Side-chain edits in a minibinder against a type I restriction modification specificity protein

The target was a bacterial type I restriction modification DNA specificity domain-containing protein.

Target sequence: MGYETYRIADLIDEIAMGPFGSNIKVSCFVDSGVPVLNGSNLEGFSLSEKTFRYVTREKADSLNKANAHRGDIVITHRGTLGQIVFIPQDSKYDRYVISQSQFRVRCNDKVLPEYLVYYFHTPIGQHKLLSNASQVGVPALARPSSTFQQIEVVLPELSIQKRVVEIISTIQKMIVNNQELNDNLAA

Starting binder sequence: NEINEFVYQYLKILYKAYEEELKQIKKKIKKSKDNKKLEKKLKKFFKKVKKQKKIVKKIMKQYS

Predicted complex (target, then binder):
Amino acid sequence: MGYETYRIADLIDEIAMGPFGSNIKVSCFVDSGVPVLNGSNLEGFSLSEKTFRYVTREKADSLNKANAHRGDIVITHRGTLGQIVFIPQDSKYDRYVISQSQFRVRCNDKVLPEYLVYYFHTPIGQHKLLSNASQVGVPALARPSSTFQQIEVVLPELSIQKRVVEIISTIQKMIVNNQELNDNLAA
Amino acid sequence: NEINEFVYQYLKILYKAYEEELKQIKKKIKKSKDNKKLEKKLKKFFKKVKKQKKIVKKIMKQYS
């Protein structure tokens, strides 16, 4: 089986930082529209469809590069470091505006986004993801876009990636289902 | 290799989640002794989760 080492830069078509705060002020929020992500949406392996704030479609369009779509990866670079999720194909919305504490990544055809997200949730992956973390003030990654792109990962061919994703996602679904059943059997 | 190691490490995280779930179910079984219907459901659930944990362990060995 062929294994190859890649820099993240060689695995992505797009990477973009979240908007500057001056471009998404509190006055922009509306009761419905395009959802805006926060840290609670990144508390797992795939995007959590929790309570959102919203902006108008016009406002989201003006923030073009800060819109994440199905298949994108979203990563925290300030605050709760180590958060990384993918946006599943069955997500509730077709796009999400990421926050200024986040950045987004679109993979090319060499890697499944789920595979990469699972990799980065392991201790080895977390160590790589957090290597440039600063402890001064609010936790943050220094130069998050460029340092993420320099991370090296070893990948198998896509067919093996797909089998790994199928195994892991099946087990994760069983765990989530068990947690829901347990919650319903509370005394 | 690095691929097998990361898969093993991720499966280990999932295996630990099973261990924690079984611990919590066992606490609920102990608390349910006055409710035989609930106790029976919890014991059946415990066996199901334990079986799943064993399957995950078998898969982990393939990557060790």

All structures and outcomes described here were predicted by computation, and none was measured in the laboratory.

Mutant 1. The edit K28Y replaced a lysine in the binder's first helix that lay against target Asn182 and hydrogen-bonded to its side chain and backbone. The mutant came out far behind in the prediction, leaving the starting design as the current lead. It could not be placed reliably on the target. A rigid aromatic ring probably could not reproduce the bonds made by the flexible lysine.

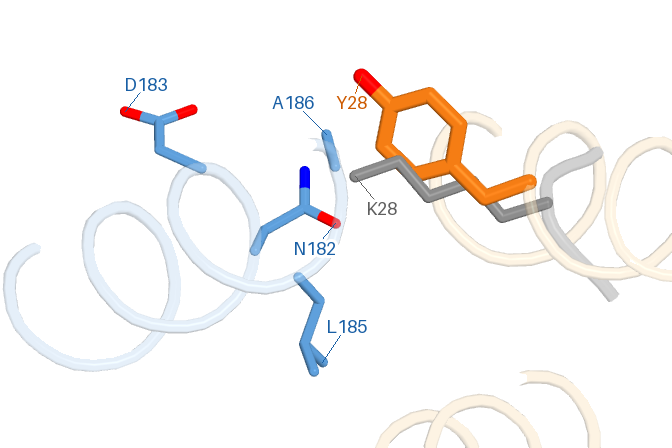
Binder edit K28Y near target Asn182, Asp183, Leu185 and Ala186, with the old side chain in gray, the new one in orange and target residues in blue. In every panel, a dashed line is a polar contact in that particular model; the text follows the consensus of the predictions, so the two can differ.

Mutant 2. E2M was combined with Y63F. Binder Glu2, early in the first helix, formed a salt bridge with target Lys128, hydrogen-bonded to Tyr119 and touched Val154, while binder Tyr63 in the second helix grazed target Ile167. The pair was predicted to diminish binding sharply. No dependable arrangement of the complex emerged. Loss of the salt bridge was a plausible cause, although the two edits were not separated.

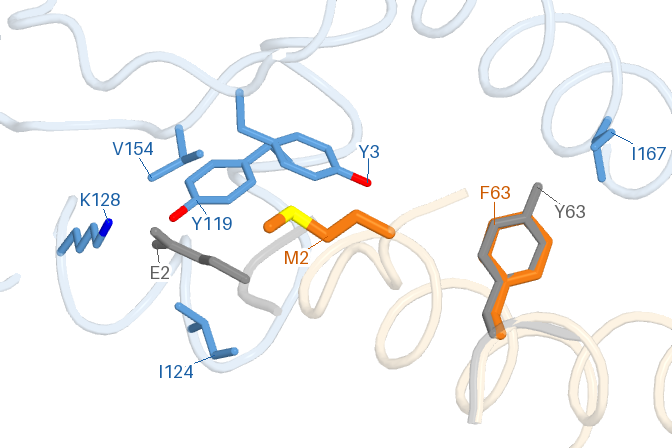
Binder edits E2M and Y63F, overlaid on the earlier design's pose, with target Tyr119, Lys128, Val154 and Ile167.

Mutant 3. F6S and F45A removed an aromatic ring from each helix. Binder Phe6 had rested against target Tyr115, Tyr119 and Thr122, and binder Phe45 against target Asn178, Leu181, Asn182 and Leu185. The prediction put this mutant far behind the current lead. Its position on the target was uncertain. The small replacements presumably left both patches poorly covered, but either edit could have dominated.

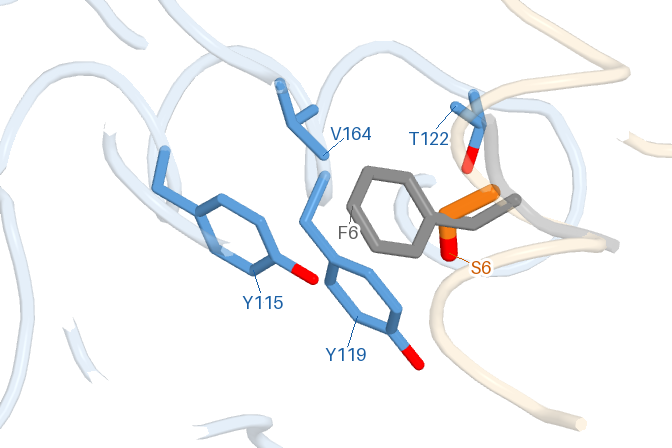
Binder edit F6S, overlaid on the earlier design's pose, with target Tyr115, Tyr119, Thr122 and Val164.

Mutant 4. E2Y and L11W altered the first helix, where Glu2 paired with target Lys128 and Leu11 made marginal contact with target Ile171. Together they greatly diminished predicted binding. New contacts could not be assigned with confidence. The missing negative charge, the bulk of tryptophan or both may have been responsible.

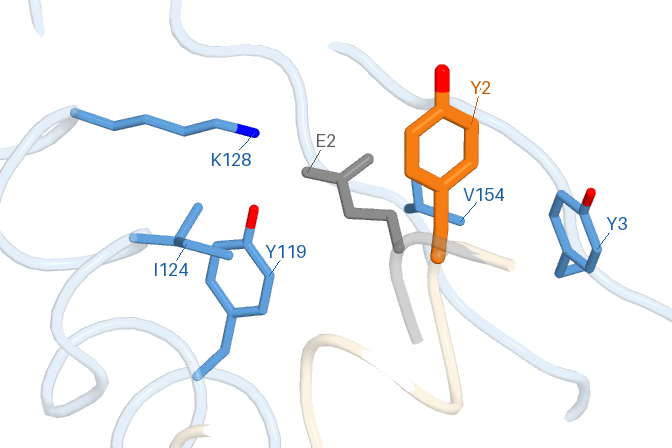
Binder edit E2Y beside target Tyr3, Tyr119, Lys128 and Val154.

Mutant 5. F6Y added a hydroxyl to the binder ring that met target Tyr115, Tyr119 and Thr122, and Y18N shortened a first-helix residue lying on target Ile175. This combination fell far behind in the prediction and gave no well-defined complex. Both edits brought polar groups toward largely nonpolar contacts, where shedding water may have been costly.

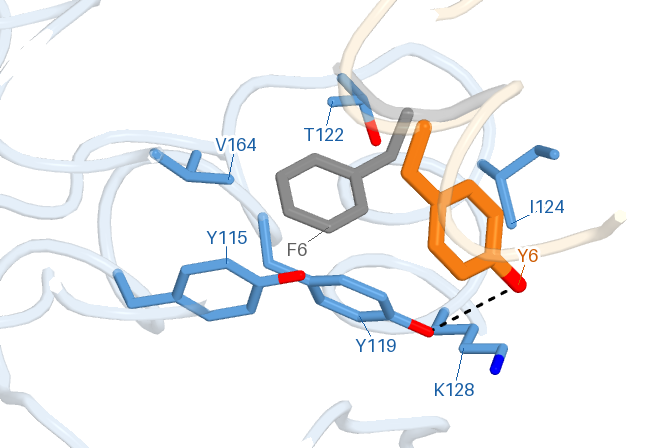
Binder edit F6Y among target Tyr115, Tyr119, Thr122 and Val164.

Mutant 6. L14Y was paired with V49Q. Binder Leu14 in the first helix contacted target Ile171, Gln172 and Ile175, and binder Val49 in the second touched target Asn178. Binding was predicted to be much diminished, and the binder's placement was unresolved. The larger, more polar side chains may have crowded the target helix, though their separate effects were unknown.

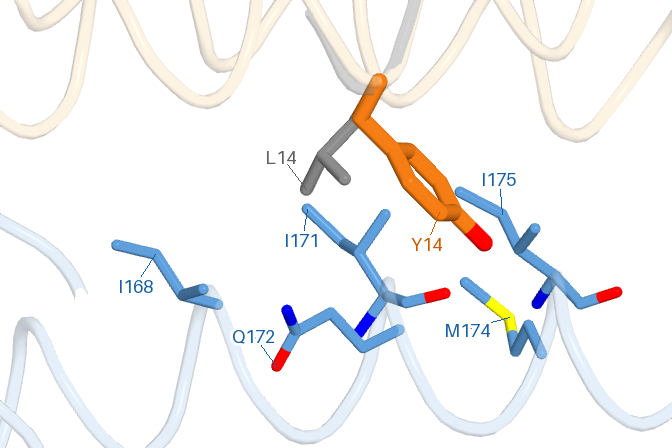
Binder edit L14Y, overlaid on the earlier design's pose, with target Ile168, Ile171, Gln172 and Ile175.

Mutant 7. L14P and I59L changed the same leucine facing target Ile171, Gln172 and Ile175, along with a second-helix isoleucine that brushed target Ile167 and Ile171. In the prediction, the mutant finished far behind the current lead, without a trustworthy binding geometry. Proline was the likelier cause, since it lacks the backbone amide hydrogen needed within a helix, but it was not tried alone.

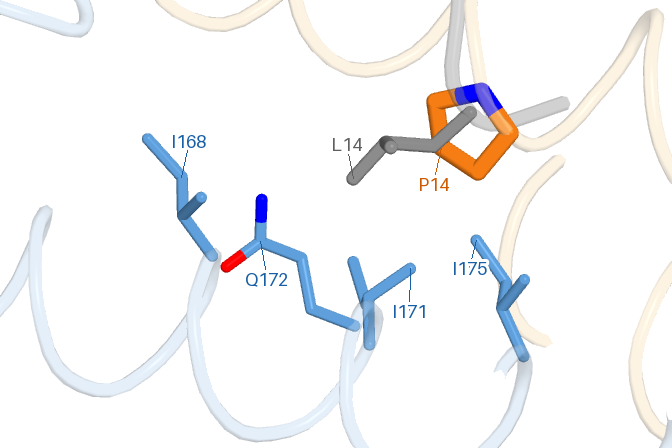
Binder edit L14P opposite target Ile168, Ile171, Gln172 and Ile175.

Mutant 8. K41H replaced a second-helix lysine that leaned on target Leu185. The edit was predicted to diminish binding greatly. His41 only skimmed that leucine, and binder Glu21 gained contact with target Asn178, while distant binder Glu2 lost its bonds to target Tyr119 and Lys128. This suggested a shift in how the binder sat, although the local change did not readily explain so large an effect.

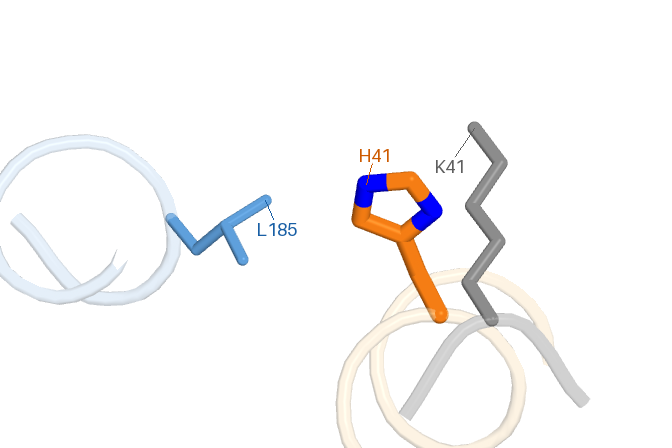
Binder edit K41H next to target Leu185.

Mutant 9. E2K reversed the charge of the binder residue that engaged target Lys128, Tyr119 and Val154. The mutant came out far behind in the prediction, and its contacts could not be established. Repulsion from target Lys128 was a reasonable explanation. All three replacements of Glu2 removed the acid, and this one showed that an edit here was enough for a large predicted loss.

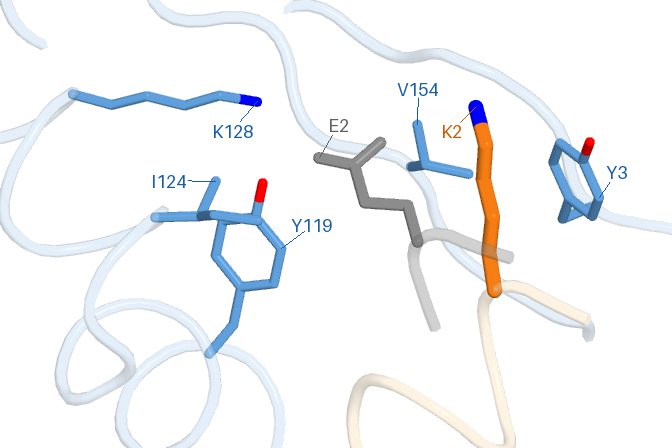
Binder edit E2K near target Tyr119, Ile124, Lys128 and Val154.

Mutant 10. F6I put a branched aliphatic side chain in place of the ring adjoining target Tyr115, Tyr119 and Thr122. Predicted binding was strongly diminished, so the starting design remained the current lead. No reliable interface was obtained. Taken with the serine and tyrosine mutants, this suggested that the site needed the flat, nonpolar shape of phenylalanine and that hydrophobicity alone was insufficient.

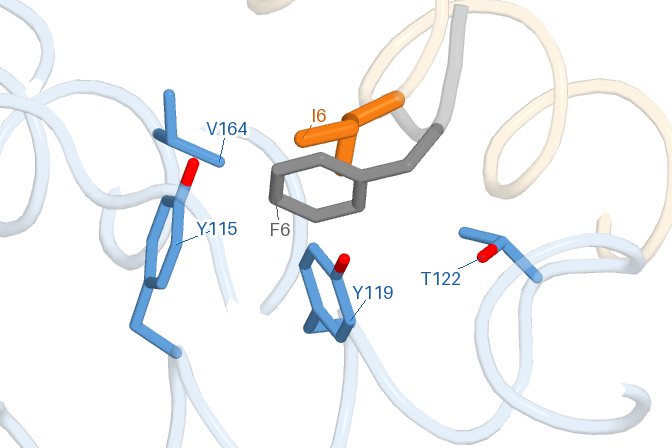
Binder edit F6I facing target Tyr115, Tyr119, Thr122 and Val164.

Mutant 11. E21Q neutralized a first-helix glutamate that touched target Gln179 and hydrogen-bonded to Asn182. The edit was predicted to boost binding, and the mutant became the current lead. Gln21 lay against target Ile175 and hydrogen-bonded to its backbone and to Asn178. Binder Tyr18 also reached target Ile171, while binder Glu2 lost its hydrogen bond to target Tyr119. The gain probably arose because an amide, unlike a carboxylate, can donate a hydrogen bond to a backbone carbonyl.

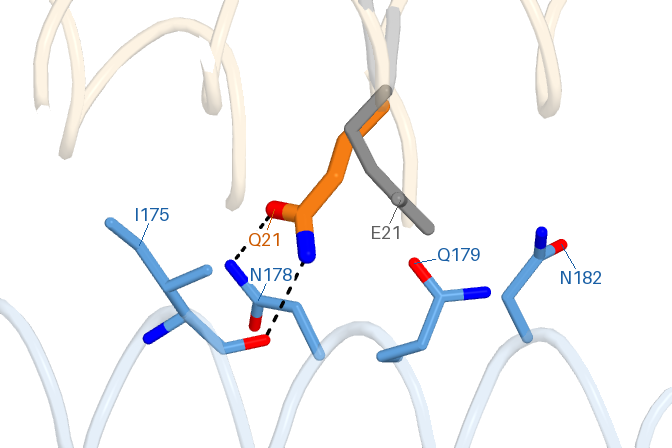
Binder edit E21Q with target Ile175, Asn178, Gln179 and Asn182.

Mutant 12. L11F and S64A were added to the design carrying E21Q. There, binder Leu11 only lightly touched target Ile167 and Ile171, and the binder's terminal Ser64 had no persistent target contact. The mutant came out ahead in the prediction, and both edits were kept. Phe11 settled against both isoleucines, whereas Ala64 remained unengaged. Binder Glu5, Phe6 and Gln9 gained contacts with target Ile124, Val164 and Thr122, respectively, while binder Val7 lost target Val164 and binder Leu14 lost target Gln172. Fuller coverage of the isoleucines was the likeliest reason, although S64A could have contributed.

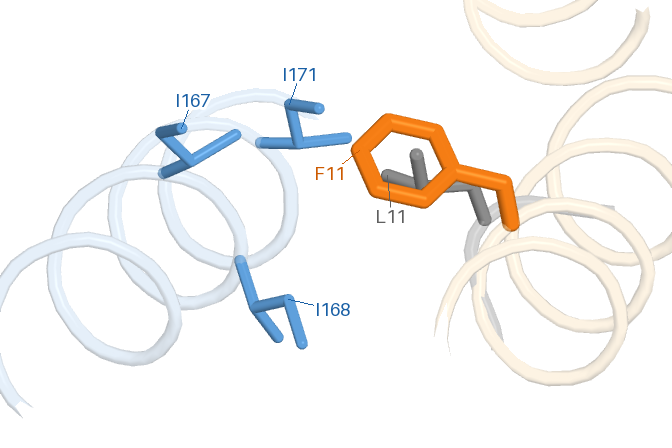
Binder edit L11F alongside target Ile167, Ile168 and Ile171.

Mutant 13. K28I replaced a lysine that, in the current lead, hydrogen-bonded to the backbone of target Asn182 and Leu185 and touched Asn182 and Ala187. It was predicted to diminish binding and was not retained. Ile28 contacted target Leu185 and Ala186, and binder Gln21 gained a hydrogen bond to target Gln179. These apparently did not make up for the lost backbone bonds, in keeping with the result for K28Y.

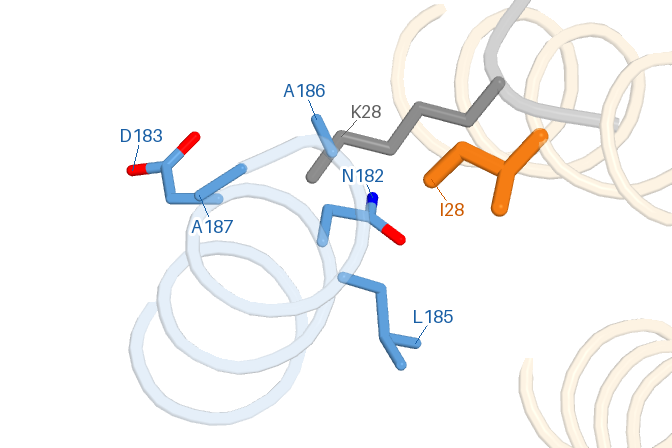
Binder edit K28I near target Asn182, Leu185, Ala186 and Ala187.

Mutant 14. I13M and E20K both fell in the first helix, where Ile13 touched target Thr122 and Glu20 had no consistent partner on the target. The prediction placed the mutant ahead, making it the current lead. Met13 reached target His121 as well as Thr122, Lys20 made no lasting contact, and binder Gln24 lost a hydrogen bond to target Gln179. Methionine's longer reach may have helped, but an indirect effect of the charge reversal could not be excluded.

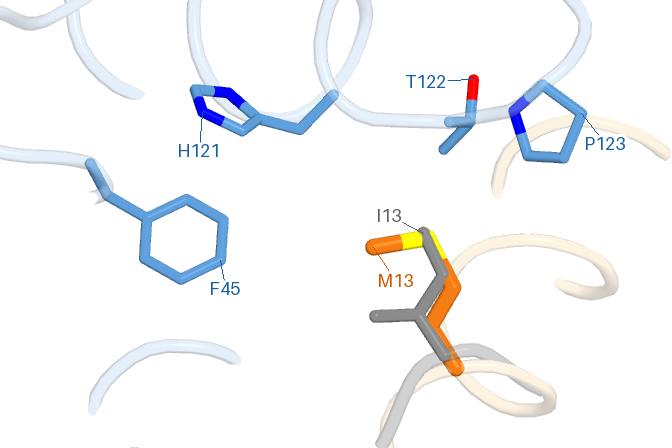
Binder edit I13M with target Phe45, His121, Thr122 and Pro123.

Mutant 15. Y18F removed the hydroxyl from a binder ring resting on target Ile171 and Ile175. The mutant came out about level in the prediction, and the current lead kept its tyrosine. Phe18 preserved both contacts, and binder Lys28 gained a hydrogen bond to target Asn182. The ring therefore seemed to matter more than its hydroxyl.

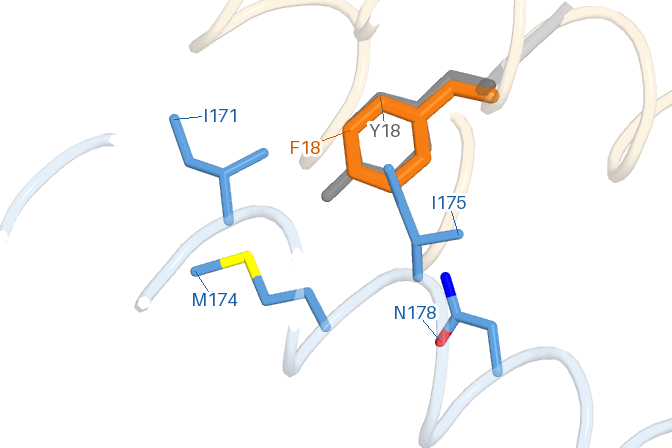
Binder edit Y18F beside target Ile171, Met174, Ile175 and Asn178.

The best design overall was mutant 14, carrying L11F, I13M, E20K, E21Q and S64A. It came out far ahead of the starting design in the prediction, with a confidently modelled interface.

Final binder sequence: NEINEFVYQYFKMLYKAYEKQLKQIKKKIKKSKDNKKLEKKLKKFFKKVKKQKKIVKKIMKQYA

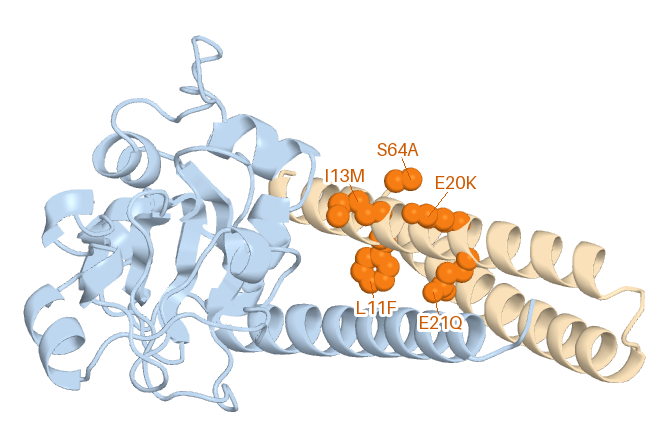
The whole final complex, with the target in pale blue, the binder in pale orange and side chains that differ from the start as orange spheres.

Overall, the predictions favored a binder that covered target Ile167, Ile168, Ile171 and Ile175 with nonpolar surface, supplied mainly by binder Tyr10, Phe11, Leu14 and either tyrosine or phenylalanine at position 18. They favored binder Phe6 against target Tyr115, Tyr118 and Tyr119. Binder Met13 near target His121 and binder Phe45 near target Leu181 and Leu185 extended this surface, although positions 11, 13, 14 and 45 were only ever edited alongside another. The preferred polar groups were an acid at binder position 2 for target Lys128, a neutral amide at 21 for target Asn178 and the Ile175 backbone, and lysine at 28 for the backbone of target Asn182 and Leu185. The predictions argued against replacing binder Glu2, Phe6 or Lys28 and against histidine at 41. On the weaker evidence of paired edits, they also disfavored tyrosine or proline at 14 and loss of the rings at 18 and 45.